# Designing a minibinder for a halobacterial DUF3194 protein

The surface this binder covers, on a DUF3194 domain-containing protein from Halobacteria, combines nonpolar helical faces with loops bearing glutamates, histidines and a methionine. The 83-residue minibinder meets it with helices 1 and 4. All structures and binding effects here are computed estimates, untested by experiment.

Target sequence: MVDTETYTIEGPDGDTDELELPEGLVDTLAEQGEAPTTVVAEIALLSFVQRSHAIVHHAEGEVPADLEAINEKAEALFEERFGMTFEEATGHSH

Starting binder: MSEEERREERRRKRRAARRFLRYLLLLGGGKLSEFYEEIEKNPENADEVAAEFKKTLDPEEIYDLESALNAFKILREIDAEDQ

Structure prediction before any mutation:
């Protein structure tokens, strides 16, 4: 039996939720010295950036300008966190 | 740039690529993990392995595979520079 641990997520309007995960799961993904909350945040950011990028760059037809701007910001936030551009990491450029 | 600065930059880049790859493999399906295991066994043939796997993948799976392959190559290049 594996115990659980909980991460609290607070939104911009003050709403909250709790993410319960098996103990040890986040630690298997962390490198030495990384806080568990940082690991969780980076996984979430990557998931969002992958989706945003796919919508903007792999859709057939035109992409709304606001989605393009949102994706540009998401990729910039990825670079700030990961230390390399999303294009460099994935090998896809525009 | 000093030798020490270049070594530190390679460490930073290795760390970034490794983190990206770990998270990518976590978020991907079993096909991506299987692909990555195979190129680890056959690093010199990674492009050929990728071509074979792509035959059965949909576009989203192909995108993920290409991202993993790219990260793998970054890590290999850094390891080669440290030798």
């Amino acid at each position: 039996m594996v115990d659980t641990e909980t991460y609290t997520i607070e939104g911009p309007d003050g709403d909250t939720d709790e993410l319960e995960l098996p103990e040890g799961l986040v630690d298997t993904l962390a490198e030495q010295g990384e806080a568990p909350t940082t690991v969780v945040a980076e996984i979430a950011l990557l998931s969002f950036v992958q989706r945003s990028h796919a919508i903007v760059h792999h859709a057939e037809g035109e992409v709304p300008a606001d989605l393009e701007a949102i994706n540009e910001k998401a990729e910039a936030l990825f670079e700030e966190r990961f230390g390399m551009t999303f294009e460099e990491a994935t090998g896809h450029s525009h | 740039m000093s030798e020490e600065e270049r070594r530190e930059e390679r460490r930073r880049k290795r760390r970034a690529a490794r983190r990206f790859l770990r998270y990518l493999l976590l978020l991907g399906g079993g096909k991506l993990s299987e692909f990555y295991e195979e190129i680890e066994k056959n690093p010199e043939n990674a492009d050929e392995v990728a071509a074979e796997f792509k035959k059965t993948l949909d576009p989203e799976e192909i995108y993920d595979l290409e991202s993993a392959l790219n990260a793998f190559k970054i890590l290999r290049e850094i390891d080669a520079e440290d030798q």

Each trial mutates the baseline, the best design so far. Mutated residues are always the binder's, and the partners they touch are the target's.

## Helix 1 and the near end of helix 4

Trial 1. Lys13 salt-bridges Glu88 and touches Met84, Tyr23 hydrogen-bonds Glu42 amid nonpolar residues, and Pro59 has no lasting partner. Are Lys13 to Phe, Tyr23 to Arg and Pro59 to Glu together affinity-enhancing, affinity-reducing or neutral?

Result: Affinity-enhancing, by prediction, so this becomes the baseline. Phe13 lies against Met84 and Glu88, while Glu59 stays unengaged. Arg23 salt-bridges Glu34 and Glu42 and retains most of tyrosine's packing, plausibly suiting a site both acidic and greasy. No mutation earns individual credit.

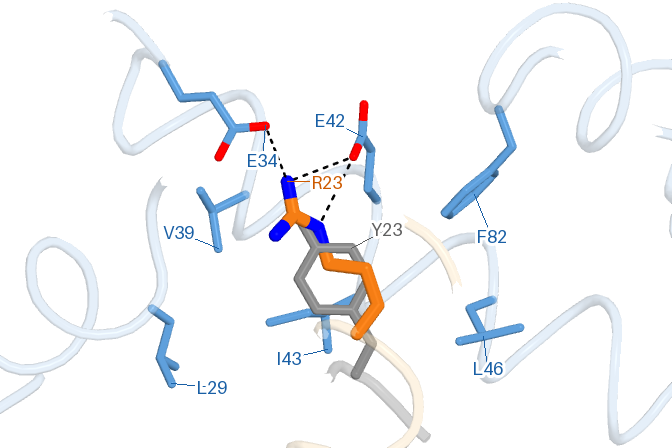
Tyr23 to Arg near target Glu34 and Glu42, with the old side chain gray, the new orange and target residues blue. Each close-up shows one of several predicted models, with close polar atoms joined by dashes; the description keeps to bonds found in a majority of the models.

Trial 2. Glu60 only grazes Arg51. True or false: the Glu60 to Tyr variant binds about as well as the baseline?

Result: False; predicted binding is far worse. Tyr60 rests on Ala54, which does little to explain the drop. Losing a negative charge near Arg51 may matter.

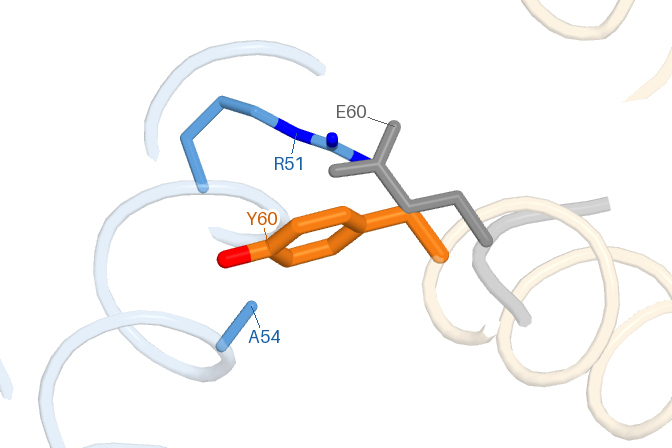
Glu60 to Tyr beside target Arg51 and Ala54.

Trial 3. Phe20 nestles among Leu46, Phe78, Ala89 and Thr90. Is the Phe20 to Arg variant a stronger or weaker binder than the baseline?

Result: Much weaker in the model, which finds no reliable bound arrangement. This nonpolar pocket probably cannot compensate for burying a charge.

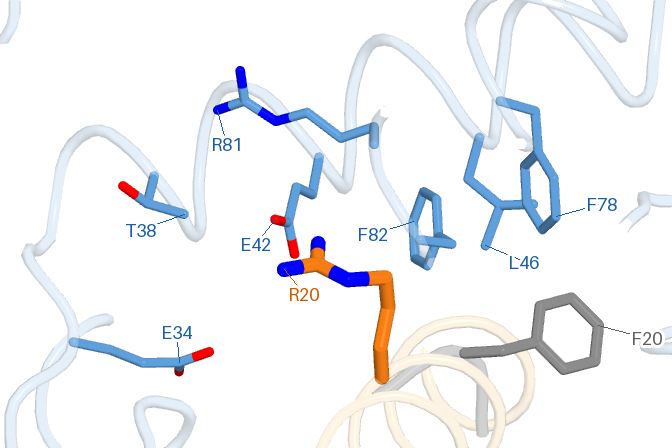
Phe20 to Arg, overlaid on the earlier design's pose, near target Leu46, Phe78 and Phe82.

Trial 4. Ala16 touches Gly83 and Met84, Glu60 skims Arg51, and Ser67 meets Thr90. Could Ala16 to Pro, Glu60 to Leu and Ser67 to Asn weaken the interaction?

Result: Yes, a severe weakening is predicted, with the binder's placement uncertain. Proline may disrupt helix 1, though any of these mutations could contribute.

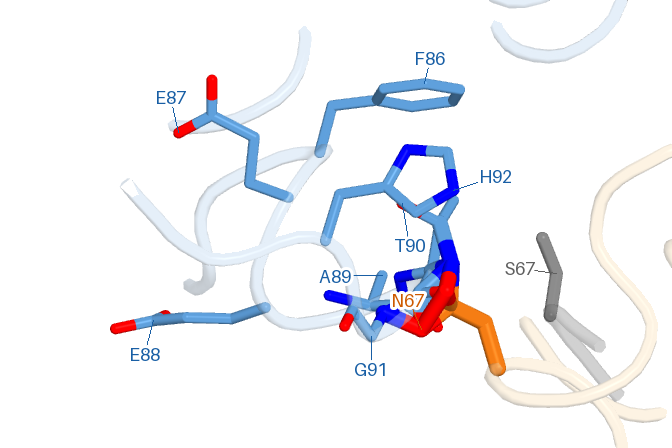
Ser67 to Asn beside the target stretch from Phe86 to His92.

Trial 5. Phe13 covers Met84 and Glu88, and Arg23 pairs with Glu34 and Glu42. How would Phe13 to Lys and Arg23 to Tyr change the interaction?

Result: They are expected to weaken it. Lys13 recovers its Glu88 salt bridge, but Tyr23 trades arginine's bridges for a hydrogen bond to Glu42. Since Glu59 remains, the first trial's gain likely owes something to Phe13, Arg23 or both.

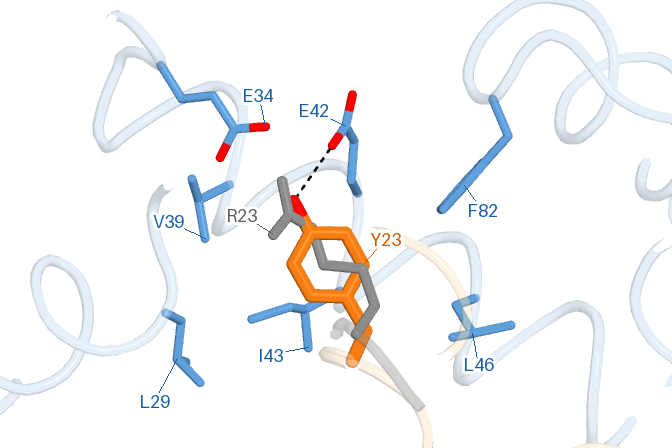
Arg23 to Tyr among target Glu34, Glu42, Ile43 and Leu46.

## The target's C-terminal region and its neighbours

Trial 6. Ala16 sits against Gly83 and Met84, Tyr63 hydrogen-bonds His53, and Asn70 hydrogen-bonds the backbone of Glu88 and Ala89. Would Ala16 to Gly, Tyr63 to Arg and Asn70 to Asp hurt binding?

Result: Yes, they are predicted to hurt badly, leaving no dependable pose. Glycine can loosen a helix, and aspartate lacks asparagine's hydrogen-bond donor, but the causes cannot be separated.

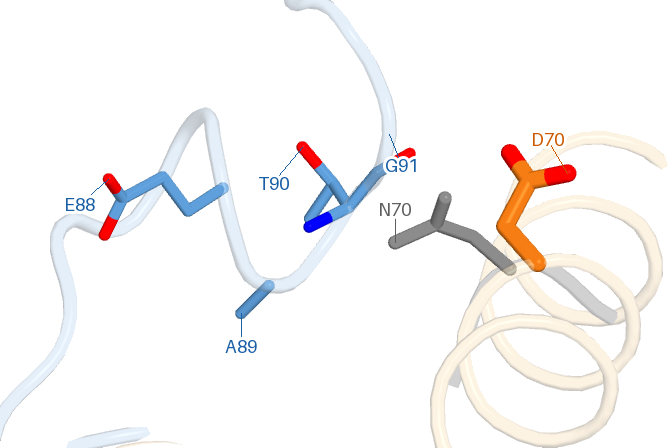
Asn70 to Asp beside target Glu88, Ala89, Thr90 and Gly91.

Trial 7. Phe13 leans on Met84 and Glu88, while Phe20 occupies the pocket by Leu46 and Phe78. How would you categorise Phe13 to Leu with Phe20 to Trp: enhancing, reducing or neutral?

Result: Strongly affinity-reducing, as modelled, with no convincing complex. Tryptophan may overfill the pocket, although leucine could share the blame.

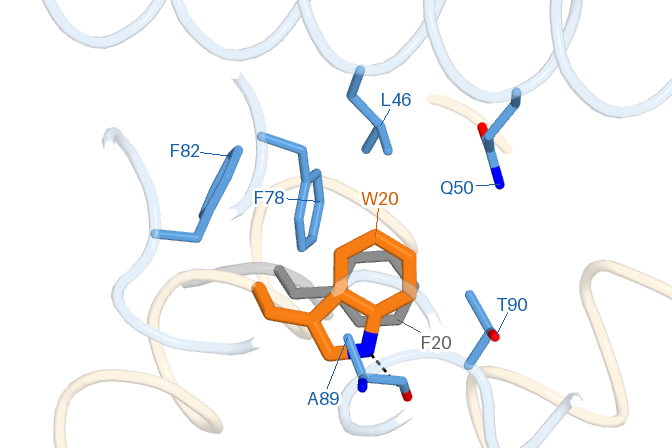
Phe20 to Trp among target Leu46, Phe78, Phe82 and Ala89.

Trial 8. Ala17 touches Met84, and Glu60 lies at the edge of Arg51. True or false: Ala17 to Trp with Glu60 to Trp leaves binding about equal?

Result: False; computed binding falls sharply, and the docking is uncertain. Tryptophan may crowd Met84, and position 60 again loses its acid.

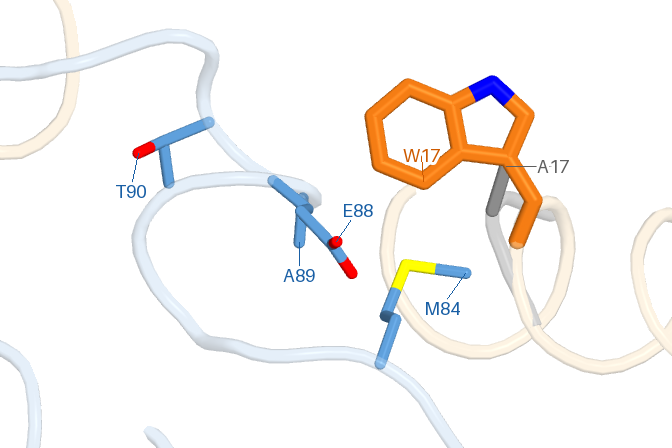
Ala17 to Trp near target Met84 and Glu88.

Trial 9. Tyr63 hydrogen-bonds His53 and rests on His92. Does Tyr63 to Phe make a stronger or weaker binder?

Result: Stronger, the model predicts, and Phe63 is carried forward. The ring now packs against His53, Phe86, Thr90 and His92. Without its hydroxyl it apparently settles into a less polar niche, which outweighs the lost hydrogen bond.

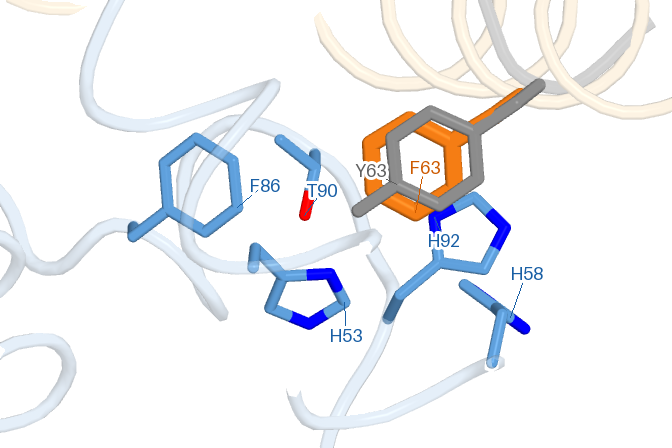
Tyr63 to Phe among target His53, Phe86, Thr90 and His92.

Trial 10. Arg18 salt-bridges Glu31, and Asn70 bonds to the backbone of Glu88 and Ala89. Could Arg18 to Trp and Asn70 to Glu weaken the interaction?

Result: Yes, greatly, according to the prediction. Trp18 keeps a hydrogen bond to Glu31. Glu70 still touches Thr90 and Gly91 but loses the backbone bonds, a plausible cause since a carboxylate cannot donate to carbonyls. Neither mutation is tested alone.

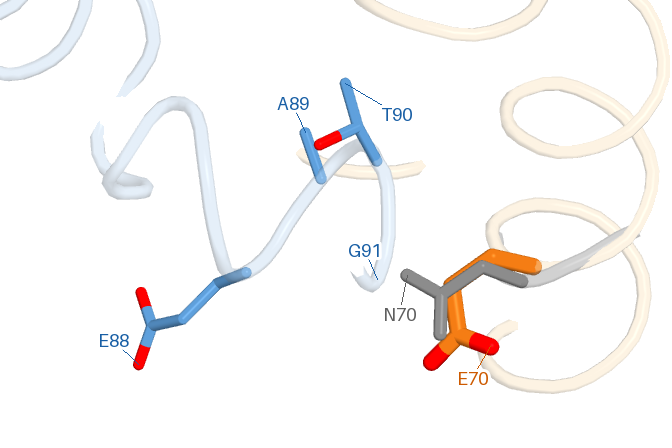
Asn70 to Glu beside the target segment from Glu88 to Gly91.

Trial 11. Arg22 salt-bridges Glu31 and bonds to Leu29's backbone, while Phe63 sits by His53, Phe86, Thr90 and His92. How would Arg22 to Tyr and Phe63 to Tyr change binding?

Result: Modelled binding becomes far weaker. Tyr22 finds no stable partner, and Tyr63 hydrogen-bonds the histidines but leaves Phe86 and Thr90. Both losses probably count.

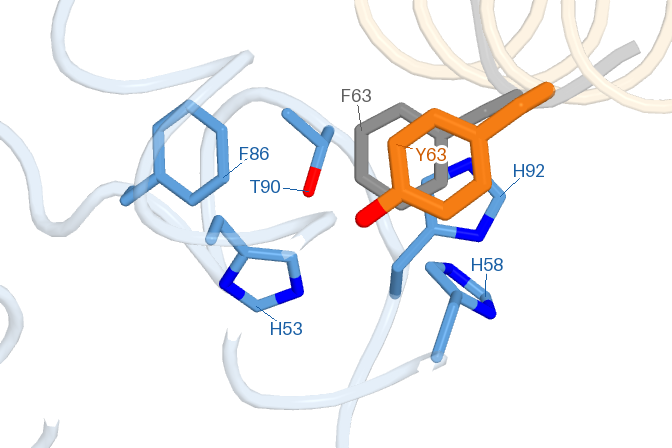
Phe63 to Tyr near target His53, Phe86 and His92.

Trial 12. Ala16 lies close against Gly83 and Met84, and Glu66 hydrogen-bonds His92. Would Ala16 to Val and Glu66 to Pro hurt the binder's hold?

Result: Yes, heavy damage is predicted, and no trustworthy pose emerges. Branched valine may fit poorly, or proline may distort helix 4.

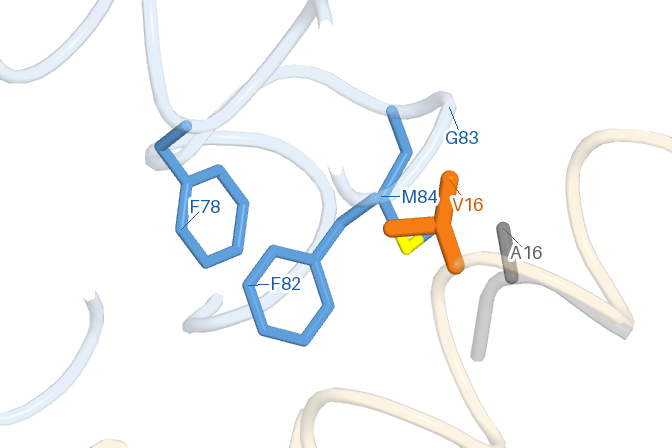
Ala16 to Val, overlaid on the earlier design's pose, beside target Phe82, Gly83 and Met84.

## The centre and rims of the interface

Trial 13. Leu24 only brushes Leu46 and Gln50. Is Leu24 to Asn enhancing, reducing or neutral for affinity?

Result: Markedly affinity-reducing in the prediction. Asn24 hydrogen-bonds Gln50, but the binder's Asp64 loses its own bond to that residue. Leucine may also support the binder's fold, which target contacts would not reveal.

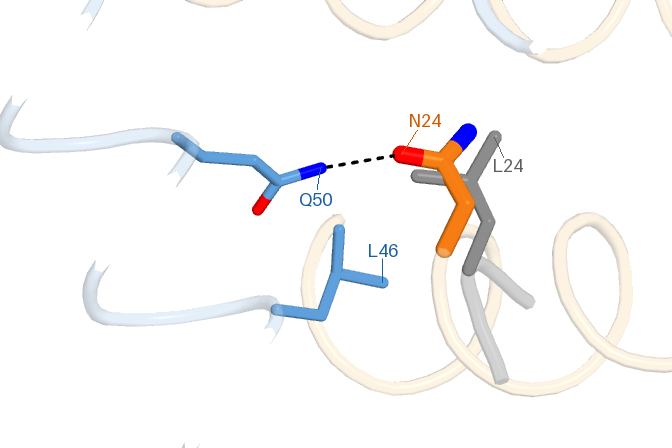
Leu24 to Asn beside target Leu46 and Gln50.

Trial 14. Phe63 fills the niche by Phe86 and Thr90, and Glu66 bonds to His92. True or false: Phe63 to Tyr with Glu66 to Ser binds about as well as the baseline?

Result: False; it is predicted to bind worse. Tyr63 shifts to His58 and His92, and Ser66 scarcely reaches the target. This fits the earlier preference for phenylalanine, though serine may add to the loss.

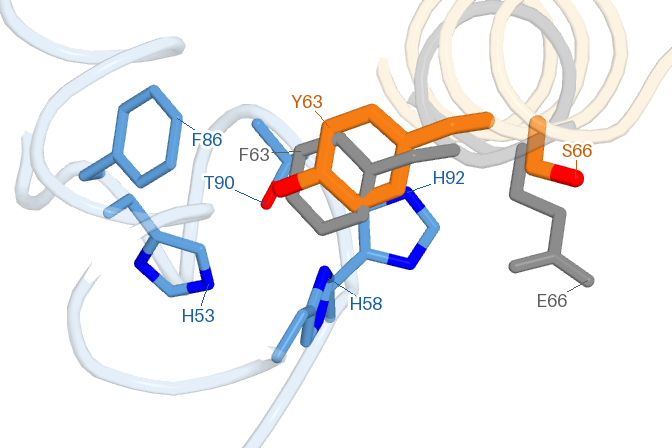
Phe63 to Tyr and Glu66 to Ser near target His58, Thr90 and His92.

Trial 15. Ser67 touches Thr90, and Ile74 glances off Met84 and Glu88. Do Ser67 to Arg and Ile74 to Lys give a stronger or weaker binder?

Result: A far weaker one is predicted, without a credible binding position. Arginine may be too large beside Thr90, or lysine may disturb nonpolar packing.

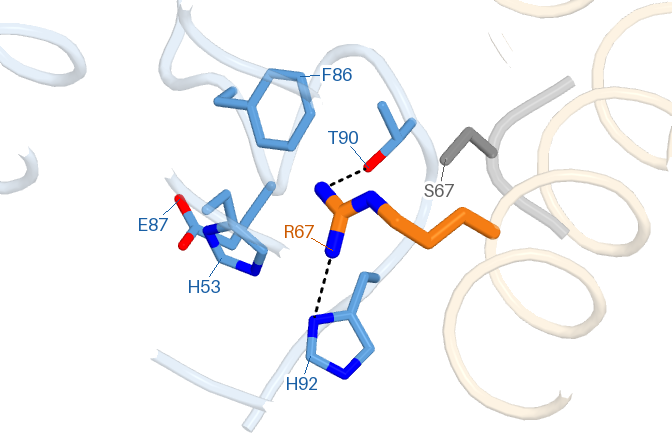
Ser67 to Arg near target Phe86, Thr90 and His92.

Trial 16. Arg18 pairs with Glu31, and Leu26 contacts Leu29 and Ile43. Could Arg18 to Glu and Leu26 to Phe weaken the interaction?

Result: Unlikely; they are predicted to strengthen it, and both are kept. Phe26 meets the same partners, perhaps covering them more fully, and the binder's Arg23 gains a bond to Leu29's backbone. Glu18 puts like charge near Glu31, so its contacts explain no benefit, and the credit remains unassigned.

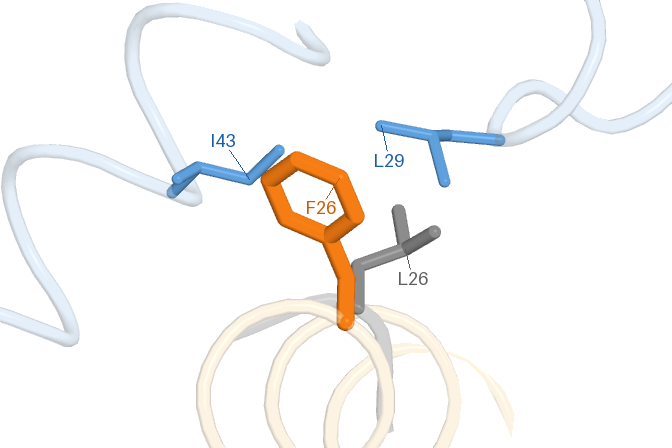
Leu26 to Phe against target Leu29 and Ile43.

## What this target wants

The best design combines the mutations from trials 1, 9 and 16. Its modelled interface is confident, and its predicted binding is far better than at the start.

Final binder: MSEEERREERRRFRRAAERFLRRLLFLGGGKLSEFYEEIEKNPENADEVAAEFKKTLDEEEIFDLESALNAFKILREIDAEDQ

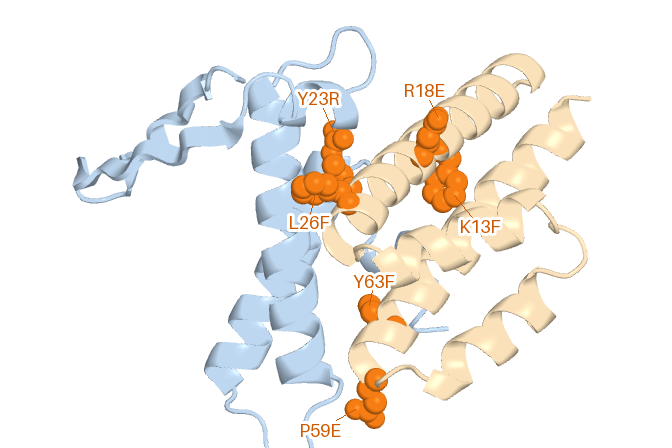
The final complex, with the target pale blue, the binder pale orange and side chains that differ from the start as orange spheres.

The predictions favor phenylalanine at binder position 20, in the target's Leu46 and Phe78 pocket, and at 63, against Phe86 and Thr90. They also favor nonpolar Leu24, and Glu60, which salt-bridges target Arg51 in the final model.

Grouped mutations give less certain support to phenylalanine at 13 and 26, arginine at 22 and 23 facing the target's glutamates, and Asn70 bonding to its backbone. Small residues at 16, 17 and 67 appear to suit the close approach to target Met84 and Thr90.

The predictions discourage charge at 20, a hydroxyl on the ring at 63 and, more tentatively, acids at 70, prolines within the helices and extra bulk at snug sites. A new hydrogen bond is no guarantee of improvement, especially where it costs nonpolar packing.